User: A small alanine on a helix sits amid the binding site of this target, alanine racemase from Chitinophagaceae.

The target sequence is: MKQLSGNVSLLRPHVKTNKIAEVCQLMLDEGITKFKCATIAEAEMLALIKAPDVLLAYQPIGPKMQRLVNLVKAYPTTRFSCLLDNPGVAADLSAVAVKNGITLDVYIDLNIGMNRTGILPGDEVLALYTQALALPGLRLLGLHAYDGQIKETDVIKRKQQSDEGFAKVQALAGRVRLQLGVTPSL

The starting minibinder, 64 residues long, is: MMRLIERMKAILASKGFRANLLVLFDEKSGLYTVEVWINEGNRVRHVKYEGTAEELIRRVEAIQ

Folding the sequences together gives this model.
Amino acid sequence: MKQLSGNVSLLRPHVKTNKIAEVCQLMLDEGITKFKCATIAEAEMLALIKAPDVLLAYQPIGPKMQRLVNLVKAYPTTRFSCLLDNPGVAADLSAVAVKNGITLDVYIDLNIGMNRTGILPGDEVLALYTQALALPGLRLLGLHAYDGQIKETDVIKRKQQSDEGFAKVQALAGRVRLQLGVTPSL
Amino acid sequence: MMRLIERMKAILASKGFRANLLVLFDEKSGLYTVEVWINEGNRVRHVKYEGTAEELIRRVEAIQ
């Protein structure tokens, strides 16, 4: 018998819909190692149950930068990351990381059609990517794209909209590879 | 374009800089831009130039 392929290490469920620590523990017991969440409190709950990998799925601004730093220092067995979509914030986060003697893992957040958050996939992404690669105290892991705006109930149309968003991300990843010589994680 | 990028990278490396650069071409103006981020340990210095390929090489050569 062949198990249906599904590398559990590739899964990253969004905790927002599963706030109860007991539910997240069951996911850990099933072999899920990567989570994303919307708040520092959710990230800390995941760290308390020893989730190995937690993405804080927003760009920290102002006092949230220090709160993220405090979280990273308090839970060294959890790998935390966050999002960036602005060069000024990237520079500020770099400065906070350097001041605190740590390295912060980051993804660049792409706007692939949501027009709510993220940077539009164009020349400005290349500039932000190149900046983030150079900034001390940051470790750029790759690109992040959210497709939660796809609400189509027709299975064929939903697949088409998802494929279109993915195509934008692939094209941008290709530009990063050609211009900068690195392969971004998604 | 790749020879321009490689040449500017070589200049920066020969000066001992740890740097990343981005070169773009603007079809409307017919000019290039280069942005350079120089890692100085605890901070990053950022410069941006616009011009012809030869002008950009001279600007990068002049970085202190």

How do they meet?

Reply: All the structures and binding effects here are predictions, and none is measured. That alanine is target Ala134. Binder Asn20, Trp37 and Val44 rest against it, and Asn39 hydrogen-bonds to its backbone. Trp37 also covers target Ala127, Thr130 and Gln131. Binder Leu22 lies against target Leu126, Ala127 and Thr130, while binder Leu24 meets target Asp123.

User: What does Val44→Ala do on the binder's third strand?

Reply: Predicted binding is stronger, and this mutant becomes the running best. Valine touches target Ala134 and Leu135, whereas alanine keeps only Leu135. Binder Asn20 also shifts from target Ala134 to Leu133, and Trp37 loses target Ala127. The smaller side chain may let the sheet settle differently against the helix.

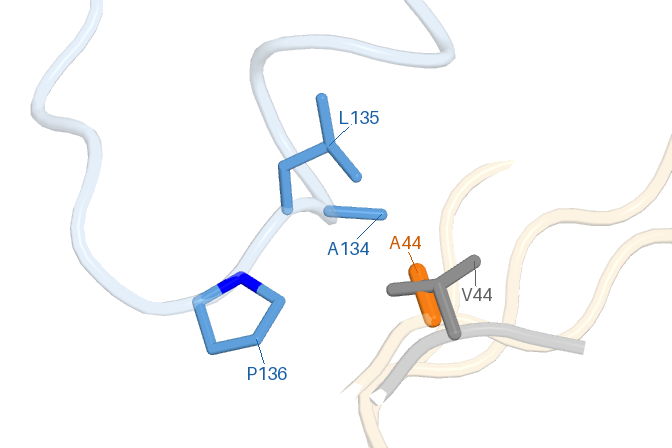
Val44→Ala beside target Ala134, Leu135 and Pro136, with the old side chain gray, the new one orange and target residues blue. The close-ups each come from a single predicted structure, whose polar contacts are dashed; the description keeps to bonds found in a majority of the models.

User: And Arg43→Ile, in the adjoining binder loop?

Reply: It is computed to be highly unfavorable. Arginine only grazes target Pro136, yet with isoleucine the binder has no reliable placement. So light a contact does not explain the loss.

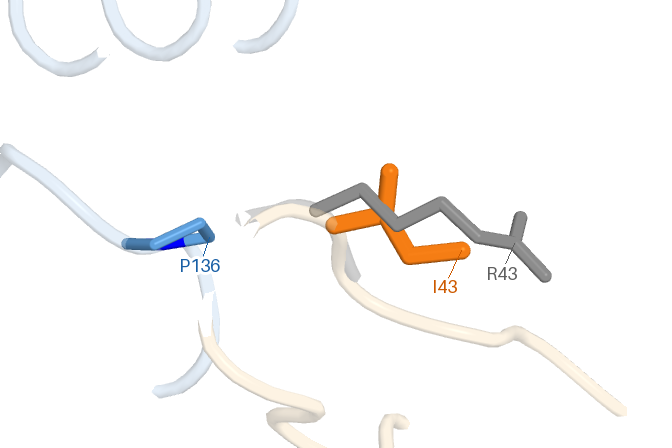
Arg43→Ile near target Pro136.

User: What about Val23→Leu on the binder's first strand?

Reply: Predicted binding is much weaker. The valine's backbone hydrogen-bonds to target Gln179, while the mutant finds no dependable pose. Valine branches close to the backbone, which suits strands, so leucine may support that geometry less well.

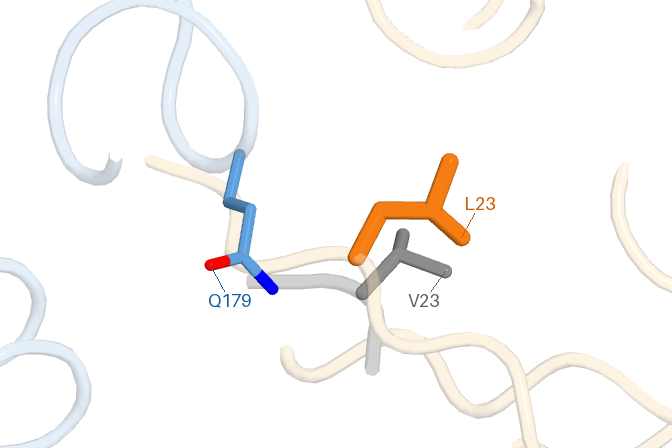
Val23→Leu beside target Gln179.

User: How does Arg43→Glu fare?

Reply: This charge reversal is computed to be very unfavorable. Arginine's faint contact with target Pro136 gives way to an uncertain binding position. Since both a hydrophobic and an acidic replacement do badly, arginine's length or positive charge may matter.

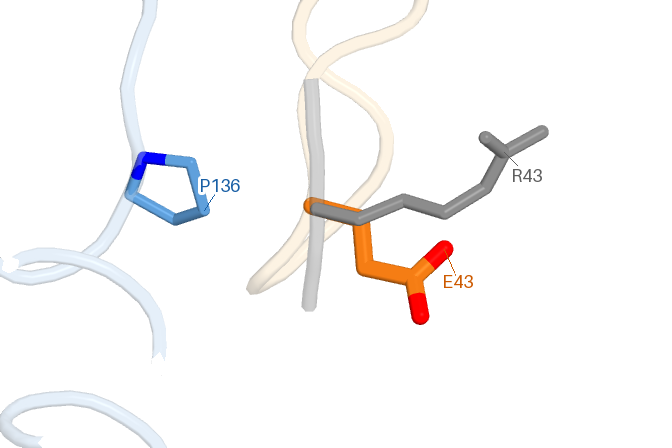
Arg43→Glu near target Pro136, with the mutant laid onto the earlier design's pose.

User: What happens with Asn42→His in the same loop?

Reply: The replacement is computed to be favorable and joins Ala44 in the running best. Both side chains merely brush target Val98 and Pro136, so the contacts leave the gain unexplained.

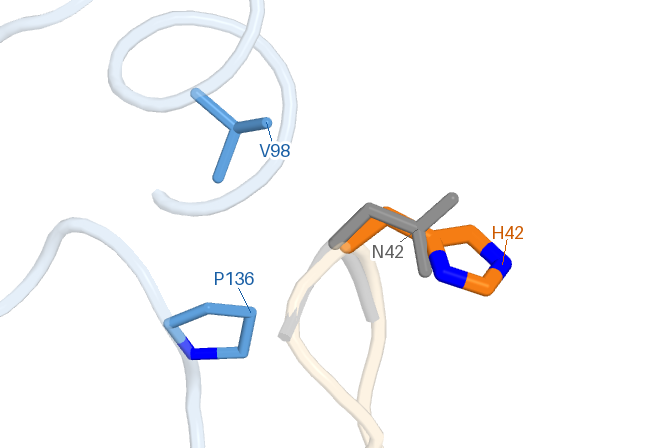
Asn42→His near target Val98 and Pro136.

User: What comes of Ala44→Tyr?

Reply: Far weaker binding is predicted. Alanine fits against target Leu135, but the tyrosine mutant cannot be placed with confidence. Alongside alanine's advantage over valine, this suggests there is little room here.

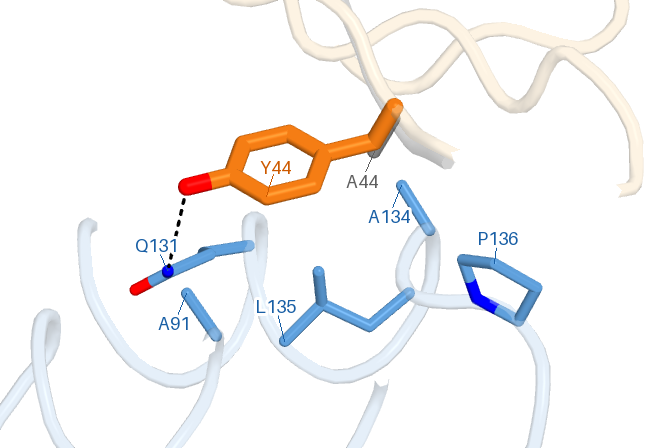
Ala44→Tyr with target Ala91, Gln131, Ala134, Leu135 and Pro136.

User: And Trp37→Tyr on the binder's second strand?

Reply: Predicted binding is about the same, so Trp37 stays. Tyrosine keeps the contacts with target Thr130 and Gln131 but loses Ala134, which binder Ala44 now touches. A smaller aromatic ring seems sufficient to cover this part of the helix.

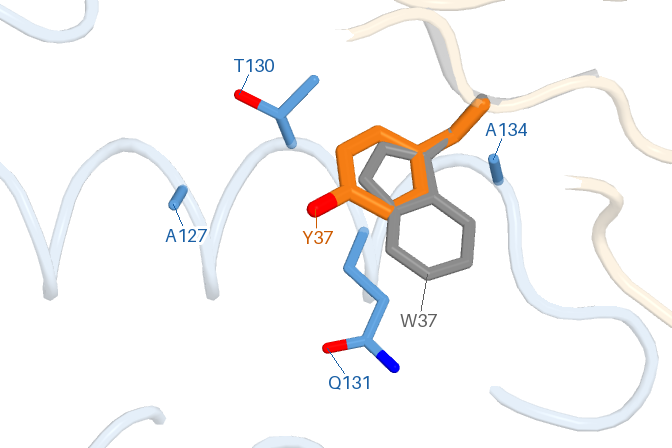
Trp37→Tyr with target Ala127, Thr130, Gln131 and Ala134.

User: What does Ile5→Ala do in the binder's first helix?

Reply: It is computed to be unfavorable. Isoleucine lightly touches target Gln179, and alanine makes no lasting target contact. Trimming the side chain may cost that touch or loosen the binder's own packing.

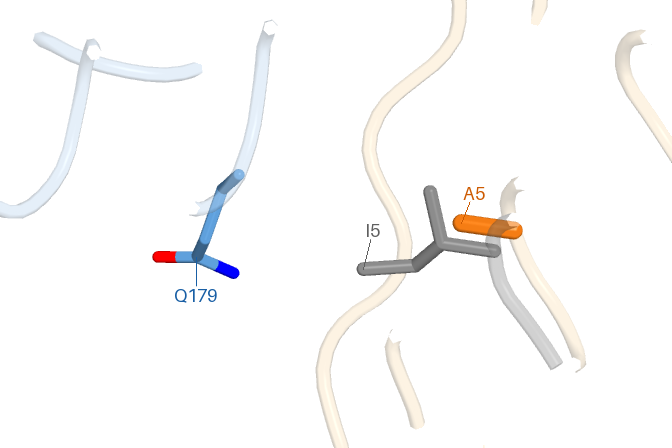
Ile5→Ala near target Gln179.

User: How about Met2→Phe in that helix?

Reply: Predicted binding becomes much weaker. Methionine just reaches target Leu178, and phenylalanine leaves the complex without a clear arrangement. A rigid ring may not fit where a flexible chain does.

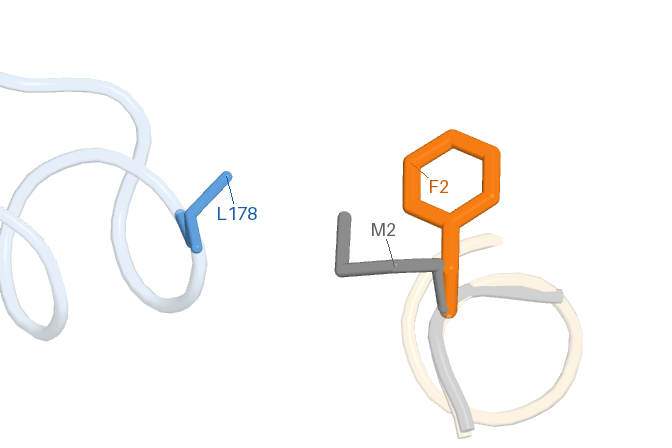
Met2→Phe near target Leu178, with the mutant overlaid on the earlier design's pose.

User: And the binder's Lys9→Glu?

Reply: This mutant is computed to be strongly unfavorable. Lysine skims target Gln179, Leu180 and Gly181, whereas no trustworthy pose emerges with glutamate. Those target residues lie where a helix ends, and exposed carbonyl oxygens there could favor a positive neighbor over a negative one.

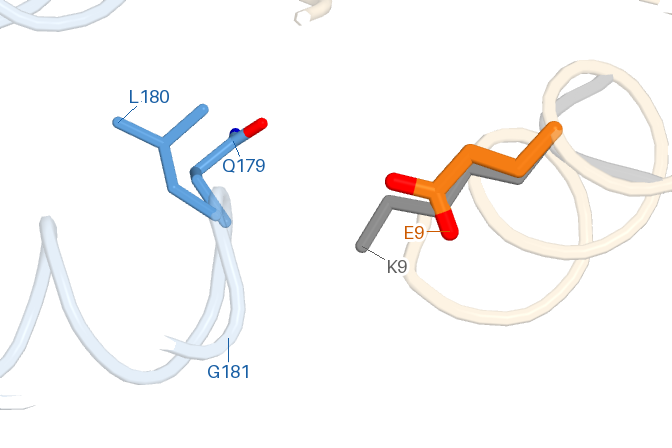
Lys9→Glu near target Gln179, Leu180 and Gly181, with the mutant laid onto the earlier design's pose.

User: What is the effect of Asn20→Ser on the binder's first strand?

Reply: Predicted binding is much stronger, and Ser20 enters the running best with His42 and Ala44. Asparagine rests against target Leu133. Serine keeps that contact, also presses against target Thr130 and hydrogen-bonds to its backbone. The shorter side chain probably sets a hydroxyl at a suitable distance from the helix without crowding it.

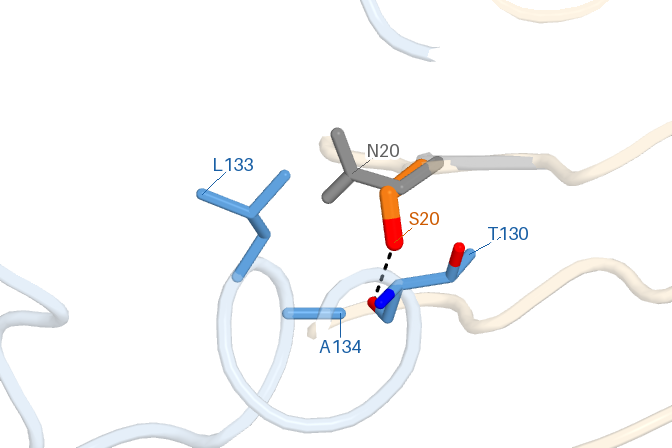
Asn20→Ser beside target Thr130, Leu133 and Ala134.

User: With Ser20 present, what does Ala44→Val do?

Reply: Restoring valine is computed to be highly unfavorable, so alanine stays. Either residue touches target Leu135, but with valine, binder Trp37 regains target Ala127 and binder Asn39 stops packing against target Ala134. The extra bulk appears to shift the neighboring contacts, again pointing to a tight space.

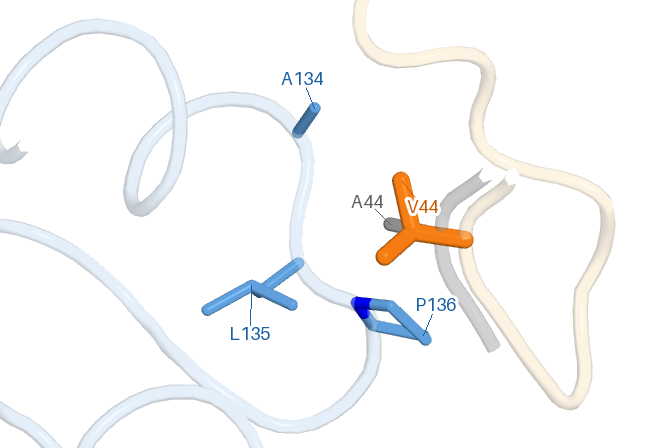
Ala44→Val beside target Ala134, Leu135 and Pro136.

User: What about Leu21→Arg on the binder's first strand?

Reply: It is computed to be roughly neutral, and leucine is kept. Glancing contacts with target Thr130, Gln179 and Leu180 are exchanged for a hydrogen bond to the Gln179 backbone. The cost of restraining arginine and drawing it out of water may cancel the bond's benefit.

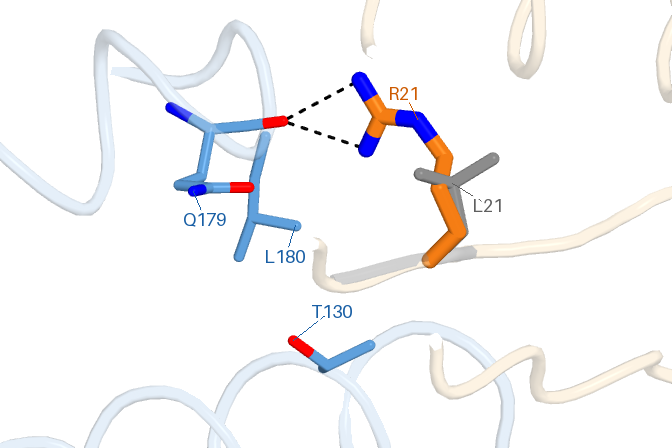
Leu21→Arg with target Thr130, Gln179 and Leu180.

User: How does Glu35→Trp fare on the binder's second strand?

Reply: Binding is predicted to be far weaker. Glutamate makes marginal contact with target Ala127, and tryptophan, despite its size, holds no steady contact. The ring may disturb the sheet, though the contacts alone do not account for so large a drop.

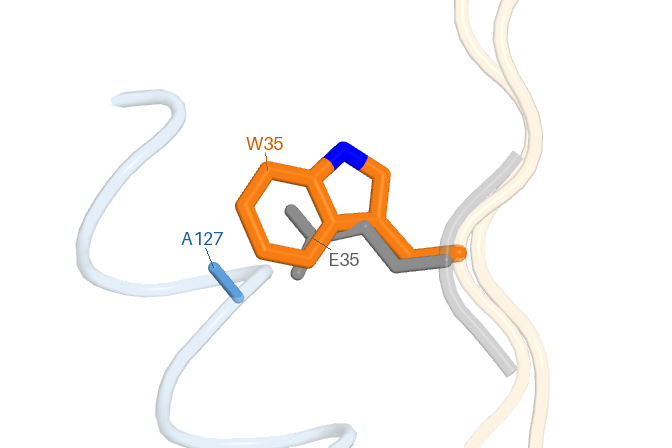
Glu35→Trp near target Ala127.

User: And the binder's Val23→Thr?

Reply: Predicted binding is essentially unchanged, so Val23 remains. In the running best, valine now only brushes target Gln179, while threonine hydrogen-bonds to it through its own backbone. Threonine shares valine's size and branching, which may be why it is tolerated where leucine is not.

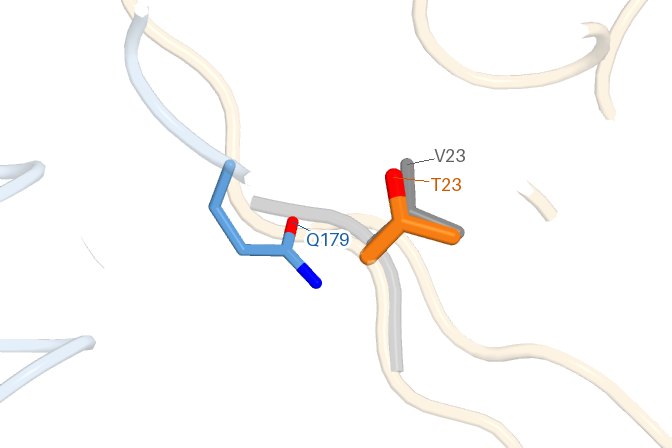
Val23→Thr beside target Gln179.

User: What does His42→Tyr do in the binder loop?

Reply: The computed effect is about neutral, and histidine stays. Both rings lightly touch target Val98 and Pro136. Binder Ala44 gains a contact with target Ala134, without evident benefit.

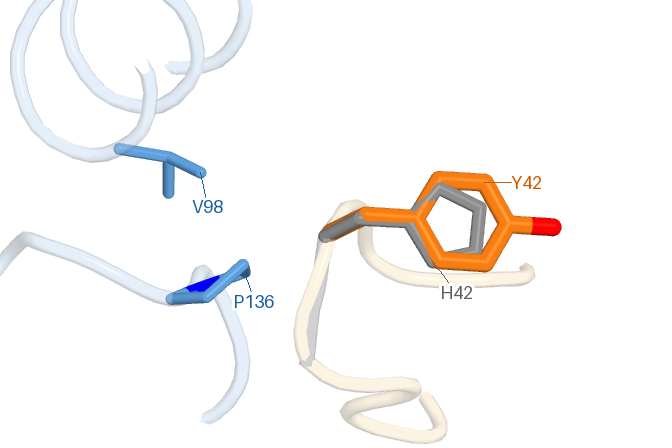
His42→Tyr near target Val98 and Pro136.

User: Which design is best overall, and what does this target want from a binder?

Reply: The best carries Asn20→Ser, Asn42→His and Val44→Ala. Its predicted binding is much stronger than the starting design's, and its interface is modelled with confidence.

Its sequence is: MMRLIERMKAILASKGFRASLLVLFDEKSGLYTVEVWINEGHRARHVKYEGTAEELIRRVEAIQ

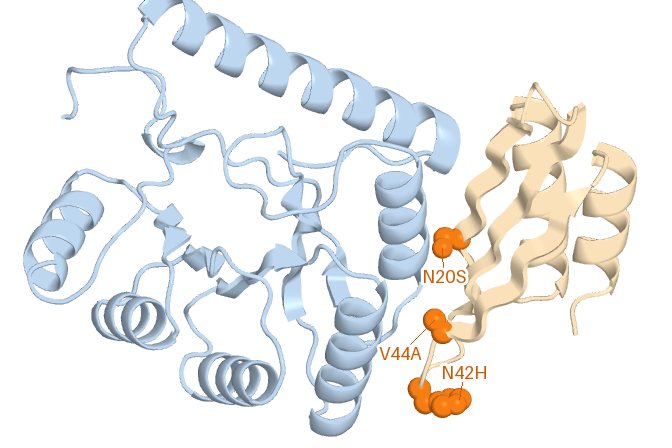
The whole final complex, with the target pale blue, the binder pale orange and side chains that differ from the start as orange spheres.

The predictions favor a sheet fitted closely against the target from Asp123 to Pro136. Binder Leu22 supplies hydrophobic packing against target Leu126, Ala127, Thr130 and Gln179, with binder Leu24 against target Asp123. Binder position 37 suits an aromatic ring, tryptophan or tyrosine, over target Thr130 and Gln131. The binder's short polar Ser20 and Asn39 bond to the target backbone at Thr130 and Ala134, respectively, and position 44 does best with a small alanine against target Leu135.

Around the binder's rim, the predictions favor histidine or tyrosine at 42, valine or threonine at 23, and keeping Met2, Ile5, Lys9, Glu35 and Arg43, however slight their contacts look. They disfavor added bulk at 44, leucine at 23, large rings at 2 and 35, and a negative charge at 9 or 43.